# Nanobody substitutions against a ketosteroid isomerase

The target was ketosteroid isomerase from an unclassified Haladaptatus.

Target sequence: MDSEVVVRAYYDAIDAHDYETFAGLFAPDVVHYRPDRTIEGRDTLVSFMRDDRPNKETSHELSRIAENGGTTVAEGRLLDADGDVLFAFEDDFSLTDGQITEIRTRTR

Starting nanobody, numbered sequentially along the chain: QVQLQESGGGLVQAGGSLRLSCAASGNIDSKYGMGWYRQAPGKEREFVAGIFNGKTNYADSVKGRFTISRDNAKNTVYLQMNSLKPEDTAVYYCAAWFLWGPPSYWGQGTQVTVSS

Backbone model:
């Protein structure tokens, strides 16, 4: 039912470094569109988030979650370990049967 | 198309210092972070130091000994390595990443060897 719950779990799992929970949120063929690249597949997305980020001591501060048709939009800011803003973002999530199938990320 | 070119590697005695440089060519904008990874023989490549939007972060193993800095006008990043230890011996790779990563661009690597 609740896409907002899944979307909040996405950010919470990243911030907690809980990659088992994180992986469980996605369809196997999930696609993440970013301004610089497209990440295809659950295993690849999880590997990048677990292993490849240069700074994993960050947190997501969400300002808004809104549902629009089949899409859930989250707006927020990524903070570093000192609480300083690294950048602001907007993520569009598409879900099917309670699993994330697509993420589109934009920065402001 | 971005290319990264490292320089400054070499052989140094334990306790010594080296300064690595990495110049980025091509269209790398201000939303790119830059930094250094290293890979010792038989080990996985690991993060060393990064700088993004004026903020720095370091692996625990180098904190207090290494300092990263960036000249945005030249798209060049520097790694000052002080109090070097034999365990710092590795190939050091410059990397660049969009926002929070992972890296999209890698240099060819420069060897740093610290002898006892």
């Amino acid at each position: 039912m609740d896409s907002e719950v899944v979307v909040r779990a996405y950010y919470d799992a990243i911030d907690a470094h809980d990659y088992e929970t994180f992986a469980g949120l996605f369809a196997p063929d999930v696609v993440h569109y970013r301004p610089d690249r497209t990440i295809e597949g659950r295993d690849t997305l999880v590997s990048f988030m677990r292993d490849d980020r240069p700074n994993k001591e960050t947190s997501h501060e969400l300002s808004r979650i809104a549902e629009n048709g089949g899409t859930t939009v989250a707006e927020g800011r990524l903070l570093d370990a000192d609480g300083d803003v690294l950048f602001a973002f907007e993520d569009d999530f598409s879900l099917t049967d309670g699993q994330i199938t697509e993420i589109r990320t934009r920065t402001r | 198309q971005v290319q990264l070119q490292e320089s400054g590697g070499g052989l140094v005695q334990a306790g010594g210092s080296l300064r690595l440089s990495c110049a980025a060519s091509g269209n790398i904008d201000s939303k790119y972070g830059m930094g250094w990874y290293r890979q010792a023989p038989g080990k996985e490549r690991e993060f060393v130091a990064g700088i993004f939007n004026g903020k720095t972060n370091y692996a625990d193993s180098v904190k207090g000994r290494f300092t990263i800095s960036r000249d945005n006008a030249k798209n060049t990043v520097y790694l000052q390595m002080n109090s070097l230890k034999p365990e710092d011996t590795a190939v050091y790779y410059c990397a660049a990443w969009f926002l929070w990563g992972p890296p999209s661009y890698w240099g060819q690597g420069t060897q740093v060897t610290v002898s006892s």

All structures here were modeled, so every effect on binding is a prediction rather than a measurement.

## Lys31Asp

Lys31Asp, in CDR1, was predicted to diminish binding. The lysine had hydrogen-bonded to the target's Thr107, whereas the shorter, acidic aspartate found no steady partner. Elsewhere, the binder's Gly101 lost its backbone hydrogen bond to target Arg34, and its Glu44 came near the like-charged target Asp51. The starting design remained the parent.

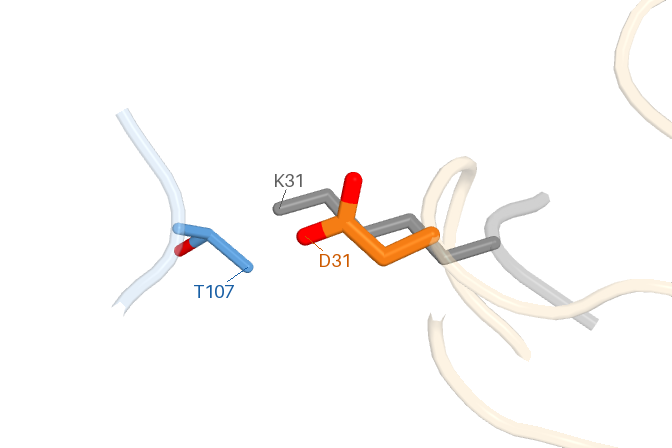
Lys31Asp beside target Thr107, with the old side chain gray, the new one orange and target residues blue. Only one of the repeated predictions is pictured each time, with dashes for its possible hydrogen bonds; the description keeps to bonds found in a majority of the models.

## Phe52Gly

With Phe52Gly in CDR2, the candidate was predicted to bind better. The phenylalanine had rested against the target's Leu86 and Phe87, and glycine made no lasting contact. However, the binder's Trp100 traded target Arg53 and Phe87 for Pro54, Asn55 and Leu86. Removing the ring may have let the tryptophan settle more favorably, outweighing the loss of the bond from binder Lys31 to target Thr107. This candidate became the parent.

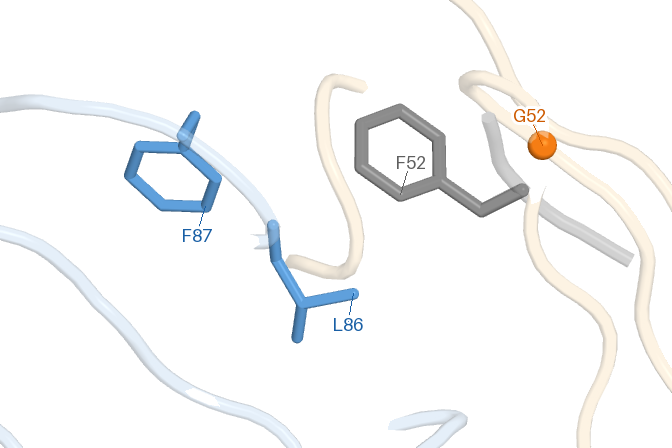
Phe52Gly with target Leu86 and Phe87.

## Pro102Tyr

The CDR3 substitution Pro102Tyr made binding far less likely, by the model. Proline had nestled against the target's Phe48 and Arg53, with a backbone hydrogen bond to Arg37. The candidate could not be placed reliably on the target, perhaps because tyrosine was too bulky for this spot.

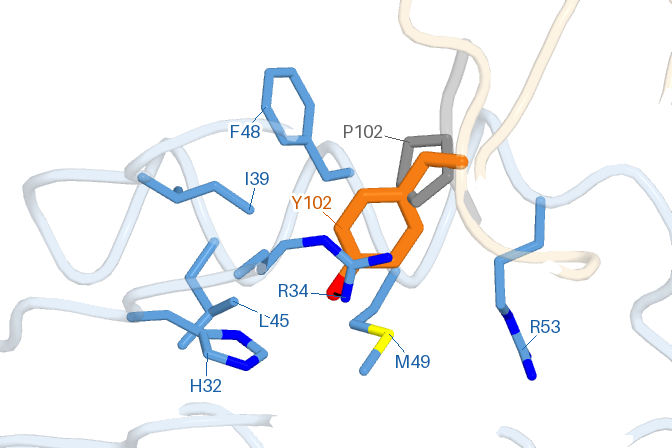
Pro102Tyr among target residues including Arg34, Phe48 and Arg53.

## Leu99Trp

Leu99Trp, also in CDR3, was predicted to bind worse. Tryptophan kept leucine's contacts with the target's Phe87 and Thr107 and added a hydrogen bond to Thr107. The contacts alone did not explain the decline, and the parent was kept.

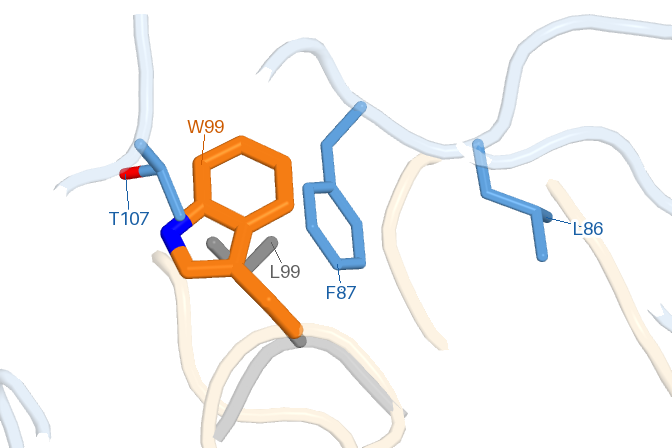
Leu99Trp with target Leu86, Phe87 and Thr107.

## Asn53Gly and Pro102Tyr

Pairing Asn53Gly in CDR2 with Pro102Tyr was predicted to diminish binding sharply. The asparagine had hydrogen-bonded to the backbone of target Leu86, which glycine has no side chain to do. No credible binding arrangement emerged, but Pro102Tyr had done that alone, so the glycine's effect remained unknown.

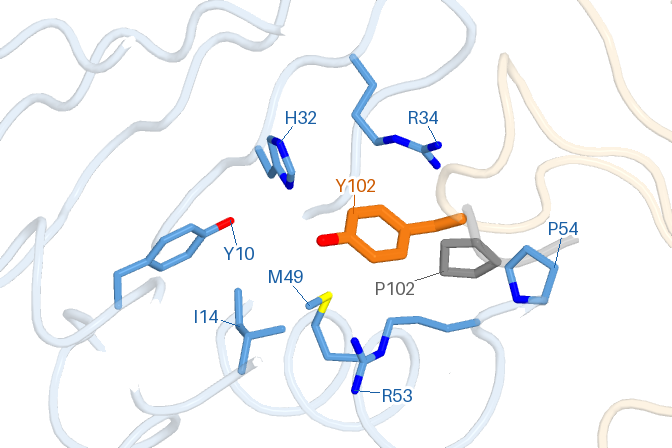
Pro102Tyr in the double substitution, near target Arg34, Arg53 and Pro54.

## Phe98Tyr and Leu99Gln

Together, Phe98Tyr and Leu99Gln in CDR3 were predicted to boost binding. Tyrosine preserved the ring's contact with the target's Pro35 and Asp36. Glutamine still lay against target Phe87, but hydrogen-bonded to Thr107 where leucine had only pressed against it. A slender chain with a polar tip plausibly suited this mix of aromatic ring and hydroxyl, although neither substitution could be credited separately. Both passed into the new parent.

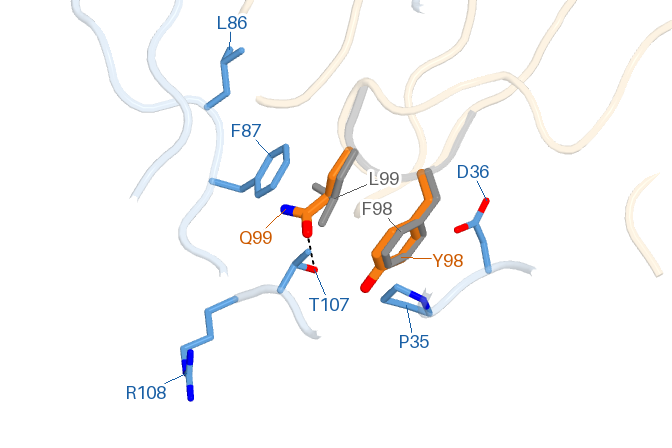
Phe98Tyr and Leu99Gln with target Pro35, Asp36, Phe87 and Thr107.

## Tyr32His

The model found binding much less likely with Tyr32His in CDR1. Tyrosine had only grazed the target's Asp36, and histidine held no steady contact. So small a loss did not account for so large an effect.

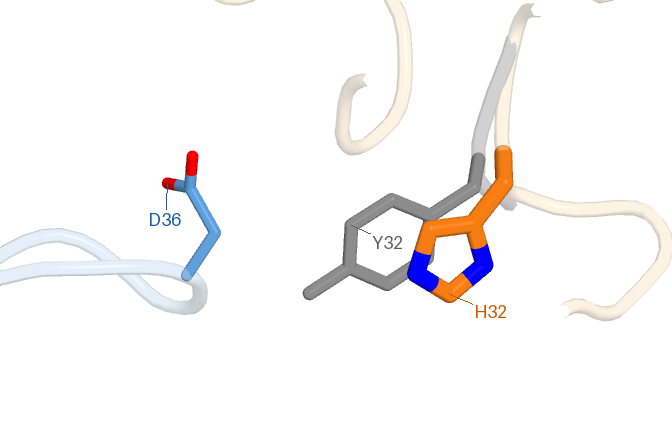
Tyr32His near target Asp36.

## Tyr32Ile

Tyr32Ile was predicted to bind far worse than the parent. Exchanging the ring beside target Asp36 for a branched aliphatic group left the nanobody's placement uncertain. The tyrosine may have mattered more for supporting the binder's own loops than for touching the target.

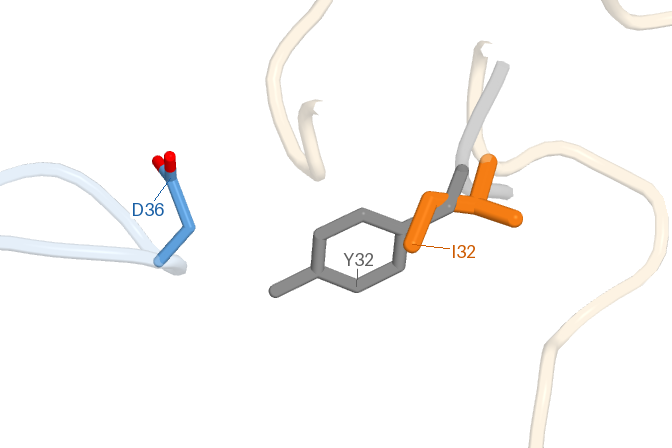
Tyr32Ile laid onto the parent's pose, near target Asp36.

## Tyr32Trp

Tyr32Trp left predicted binding about the same. Tryptophan leaned more fully on the target's Asp36, and the binder's Tyr98 gained hydrogen bonds to target Arg34 and Thr107, without net benefit. The three replacements suggested that position 32 needed a large aromatic ring. The parent kept its tyrosine.

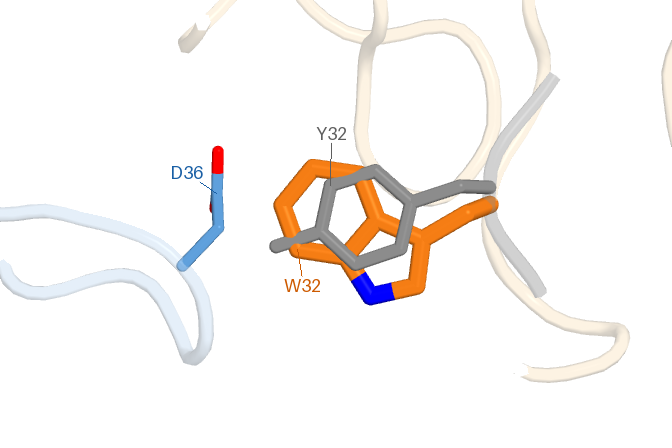
Tyr32Trp against target Asp36.

## Pro102Thr

The candidate carrying Pro102Thr was more likely to bind, by the model. Proline had sat against the target's Phe48 and Arg53. Threonine stayed against Phe48, hydrogen-bonded to that residue's backbone, and bonded to target Arg37 through its own backbone. A compact side chain bearing a hydroxyl apparently suited the site.

Nearby, the binder's Tyr98 and Ser104 gained hydrogen bonds to target Thr107 and Arg37, respectively, and its Trp106 met target Asp52. This candidate became the parent.

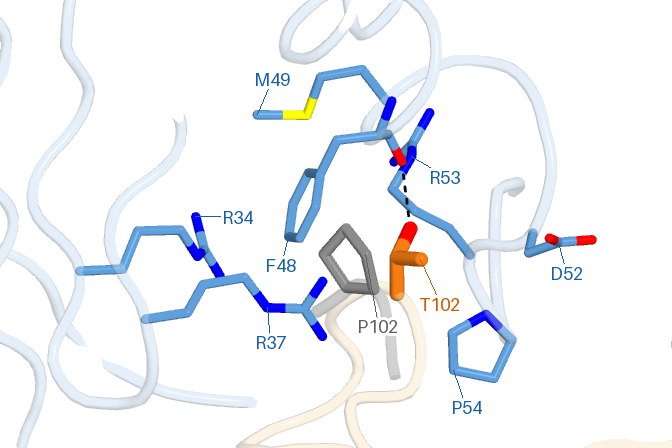
Pro102Thr with target Arg37, Phe48 and Arg53.

## Thr102Leu

Thr102Leu was predicted to diminish binding greatly. Leucine touched the target's Phe48 and Arg53 but made neither of threonine's hydrogen bonds. The nanobody shifted, parting its Tyr98 from target Thr107 and its Trp106 from target Asp52. Since proline had been tolerated without a hydroxyl, leucine's bulk probably contributed too.

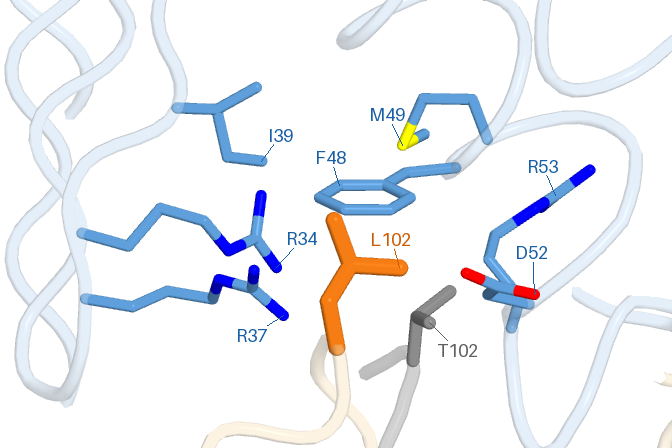
Thr102Leu with target Arg37, Phe48 and Arg53.

## Lys31Leu and Thr102Arg

Combining Lys31Leu with Thr102Arg gave a candidate predicted to bind far worse. Lysine had only brushed the target's Thr107 and Arg108, while threonine had been anchored at Arg37 and Phe48. No dependable complex was obtained. A long, positive side chain could have been both crowded and repelled among the target's arginines, though Lys31Leu may have shared the blame.

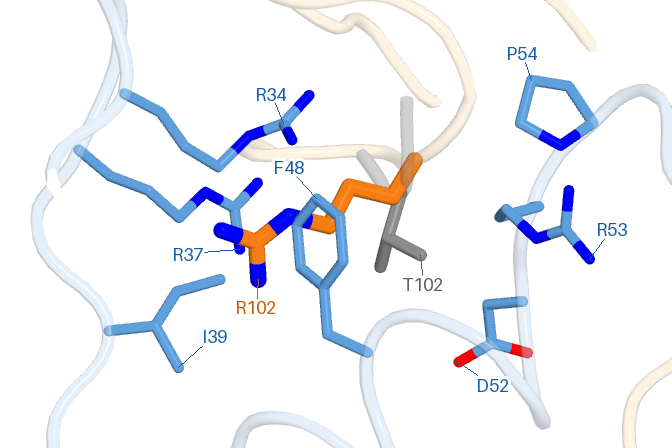
Thr102Arg laid onto the parent's pose, near target Arg34, Arg37, Phe48 and Arg53.

## Asn57Phe and Gln99Asp

Binding became much less likely, by the model, with Asn57Phe in CDR2 and Gln99Asp. Phenylalanine touched the target's Asn55, Asp80 and Leu86 but gave up asparagine's hydrogen bond to the Pro54 backbone. Aspartate retained glutamine's contact with target Phe87 and its bond to Thr107, while the binder's Tyr98 lost its own bond to Thr107. The missing bonds, or a charge placed against an aromatic ring, might have been responsible, but the two substitutions were not separated.

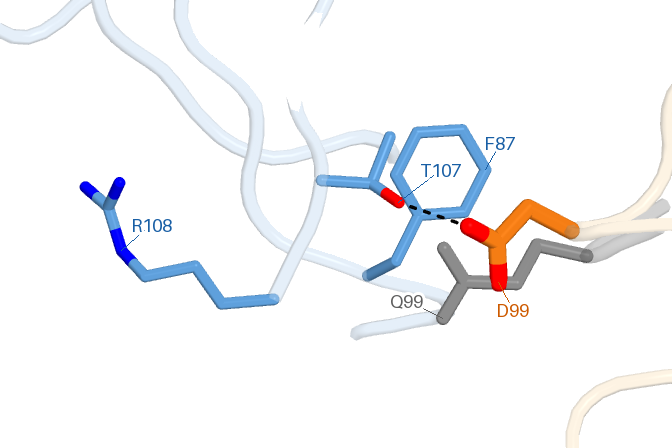
Gln99Asp with target Phe87, Thr107 and Arg108.

## Lys31Asp and Gln99Phe

Lys31Asp with Gln99Phe was predicted to diminish binding severely, and the model could not settle on an interface. Phenylalanine lacked the amide that had bonded to target Thr107, and aspartate reversed the charge beside target Arg108. Lys31Asp and an aromatic residue at position 99 had each been unfavorable before, so either could have contributed.

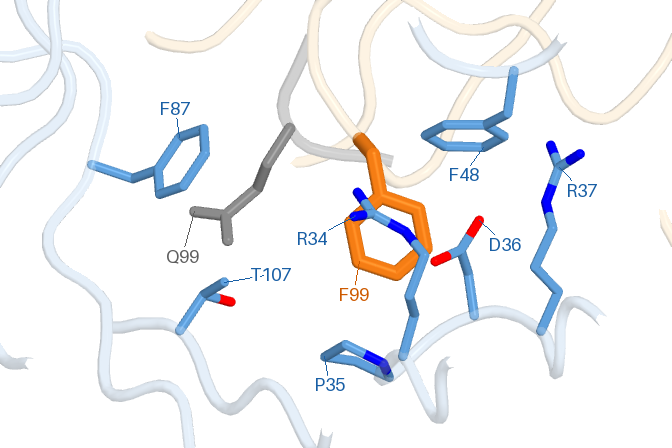
Gln99Phe laid onto the parent's pose, with target Phe87, Thr107 and neighboring residues.

## Gln99Tyr

On its own, Gln99Tyr was predicted to bind far worse. Glutamine had fitted against the target's Phe87 and Thr107, but tyrosine yielded no trustworthy placement despite its hydroxyl. Alongside the tryptophan result, this suggested that a rigid ring fitted poorly here even if it could hydrogen-bond.

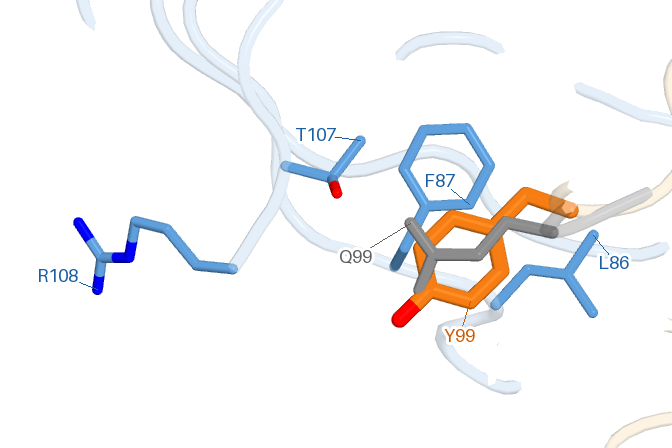
Gln99Tyr with target Leu86, Phe87, Thr107 and Arg108.

## Tyr98Leu

The model judged Tyr98Leu far less likely to bind. Tyrosine had covered the target's Pro35 and Asp36 and hydrogen-bonded to Thr107, whereas leucine left the complex ill-defined. Phenylalanine had served here earlier, so losing the flat ring against the proline probably mattered more than losing the hydroxyl.

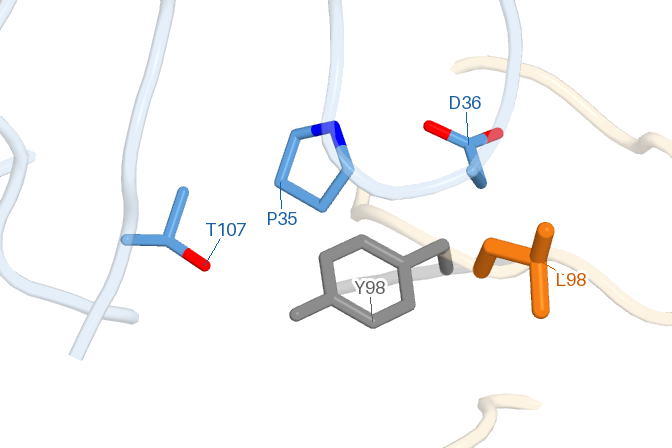
Tyr98Leu laid onto the parent's pose, with target Pro35, Asp36 and Thr107.

## Ser104Asp

Ser104Asp, in CDR3, was predicted to diminish binding markedly. Serine had hydrogen-bonded to both Asp36 and Arg37 of the target, and with aspartate no convincing arrangement was found. A carboxylate might have paired with Arg37, but it would normally be unable to donate a hydrogen bond to Asp36 and would repel it. The parent stood.

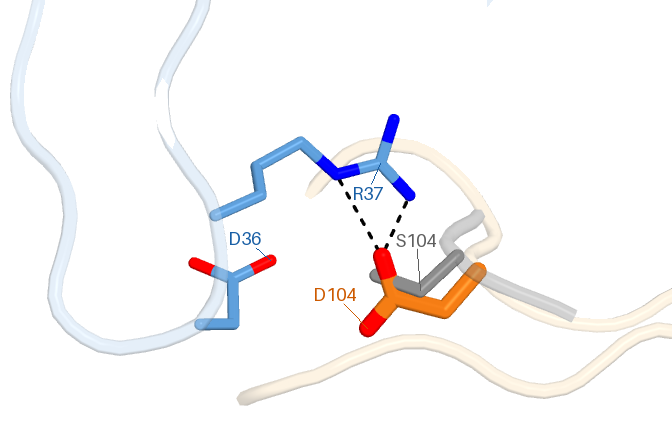
Ser104Asp with target Asp36 and Arg37.

## The resulting design

The best design carried Phe52Gly, Phe98Tyr, Leu99Gln and Pro102Thr. It was predicted to bind far better than the starting nanobody, with a confidently modeled interface.

Final sequence: QVQLQESGGGLVQAGGSLRLSCAASGNIDSKYGMGWYRQAPGKEREFVAGIGNGKTNYADSVKGRFTISRDNAKNTVYLQMNSLKPEDTAVYYCAAWYQWGTPSYWGQGTQVTVSS

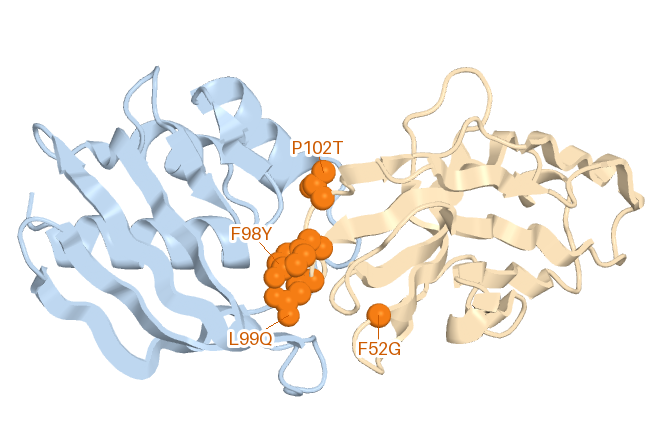
The final complex, with the target pale blue, the binder pale orange and the side chains that differ from the start as orange spheres.

## What this target wants from a binder

The predictions favored an interface carried largely by CDR3. They called for an aromatic ring at binder position 98, over target Pro35 and Asp36, and a flexible, uncharged residue such as glutamine at 99, beside target Phe87 and Thr107. Compact hydroxyl side chains suited the next patch: threonine at 102 for target Phe48 and Arg37, and serine at 104 for target Asp36 and Arg37. Glycine at binder position 52 seemed to make room for Trp100 against target Pro54, Asn55 and Leu86, while position 32 favored tyrosine or tryptophan.

Other modeled contacts were never tested in isolation. The binder's Lys55 formed salt bridges with target Asp80 and Asp84, and its Phe47, Asn57 and Trp97 gathered around target Pro54. Binder Tyr37, Arg45, Pro103 and Trp106 engaged target Asp52.

The predictions argued against bulky residues at binder position 102, aromatic rings at 99, leucine at 98, histidine or isoleucine at 32, and aspartate at 31 or 104.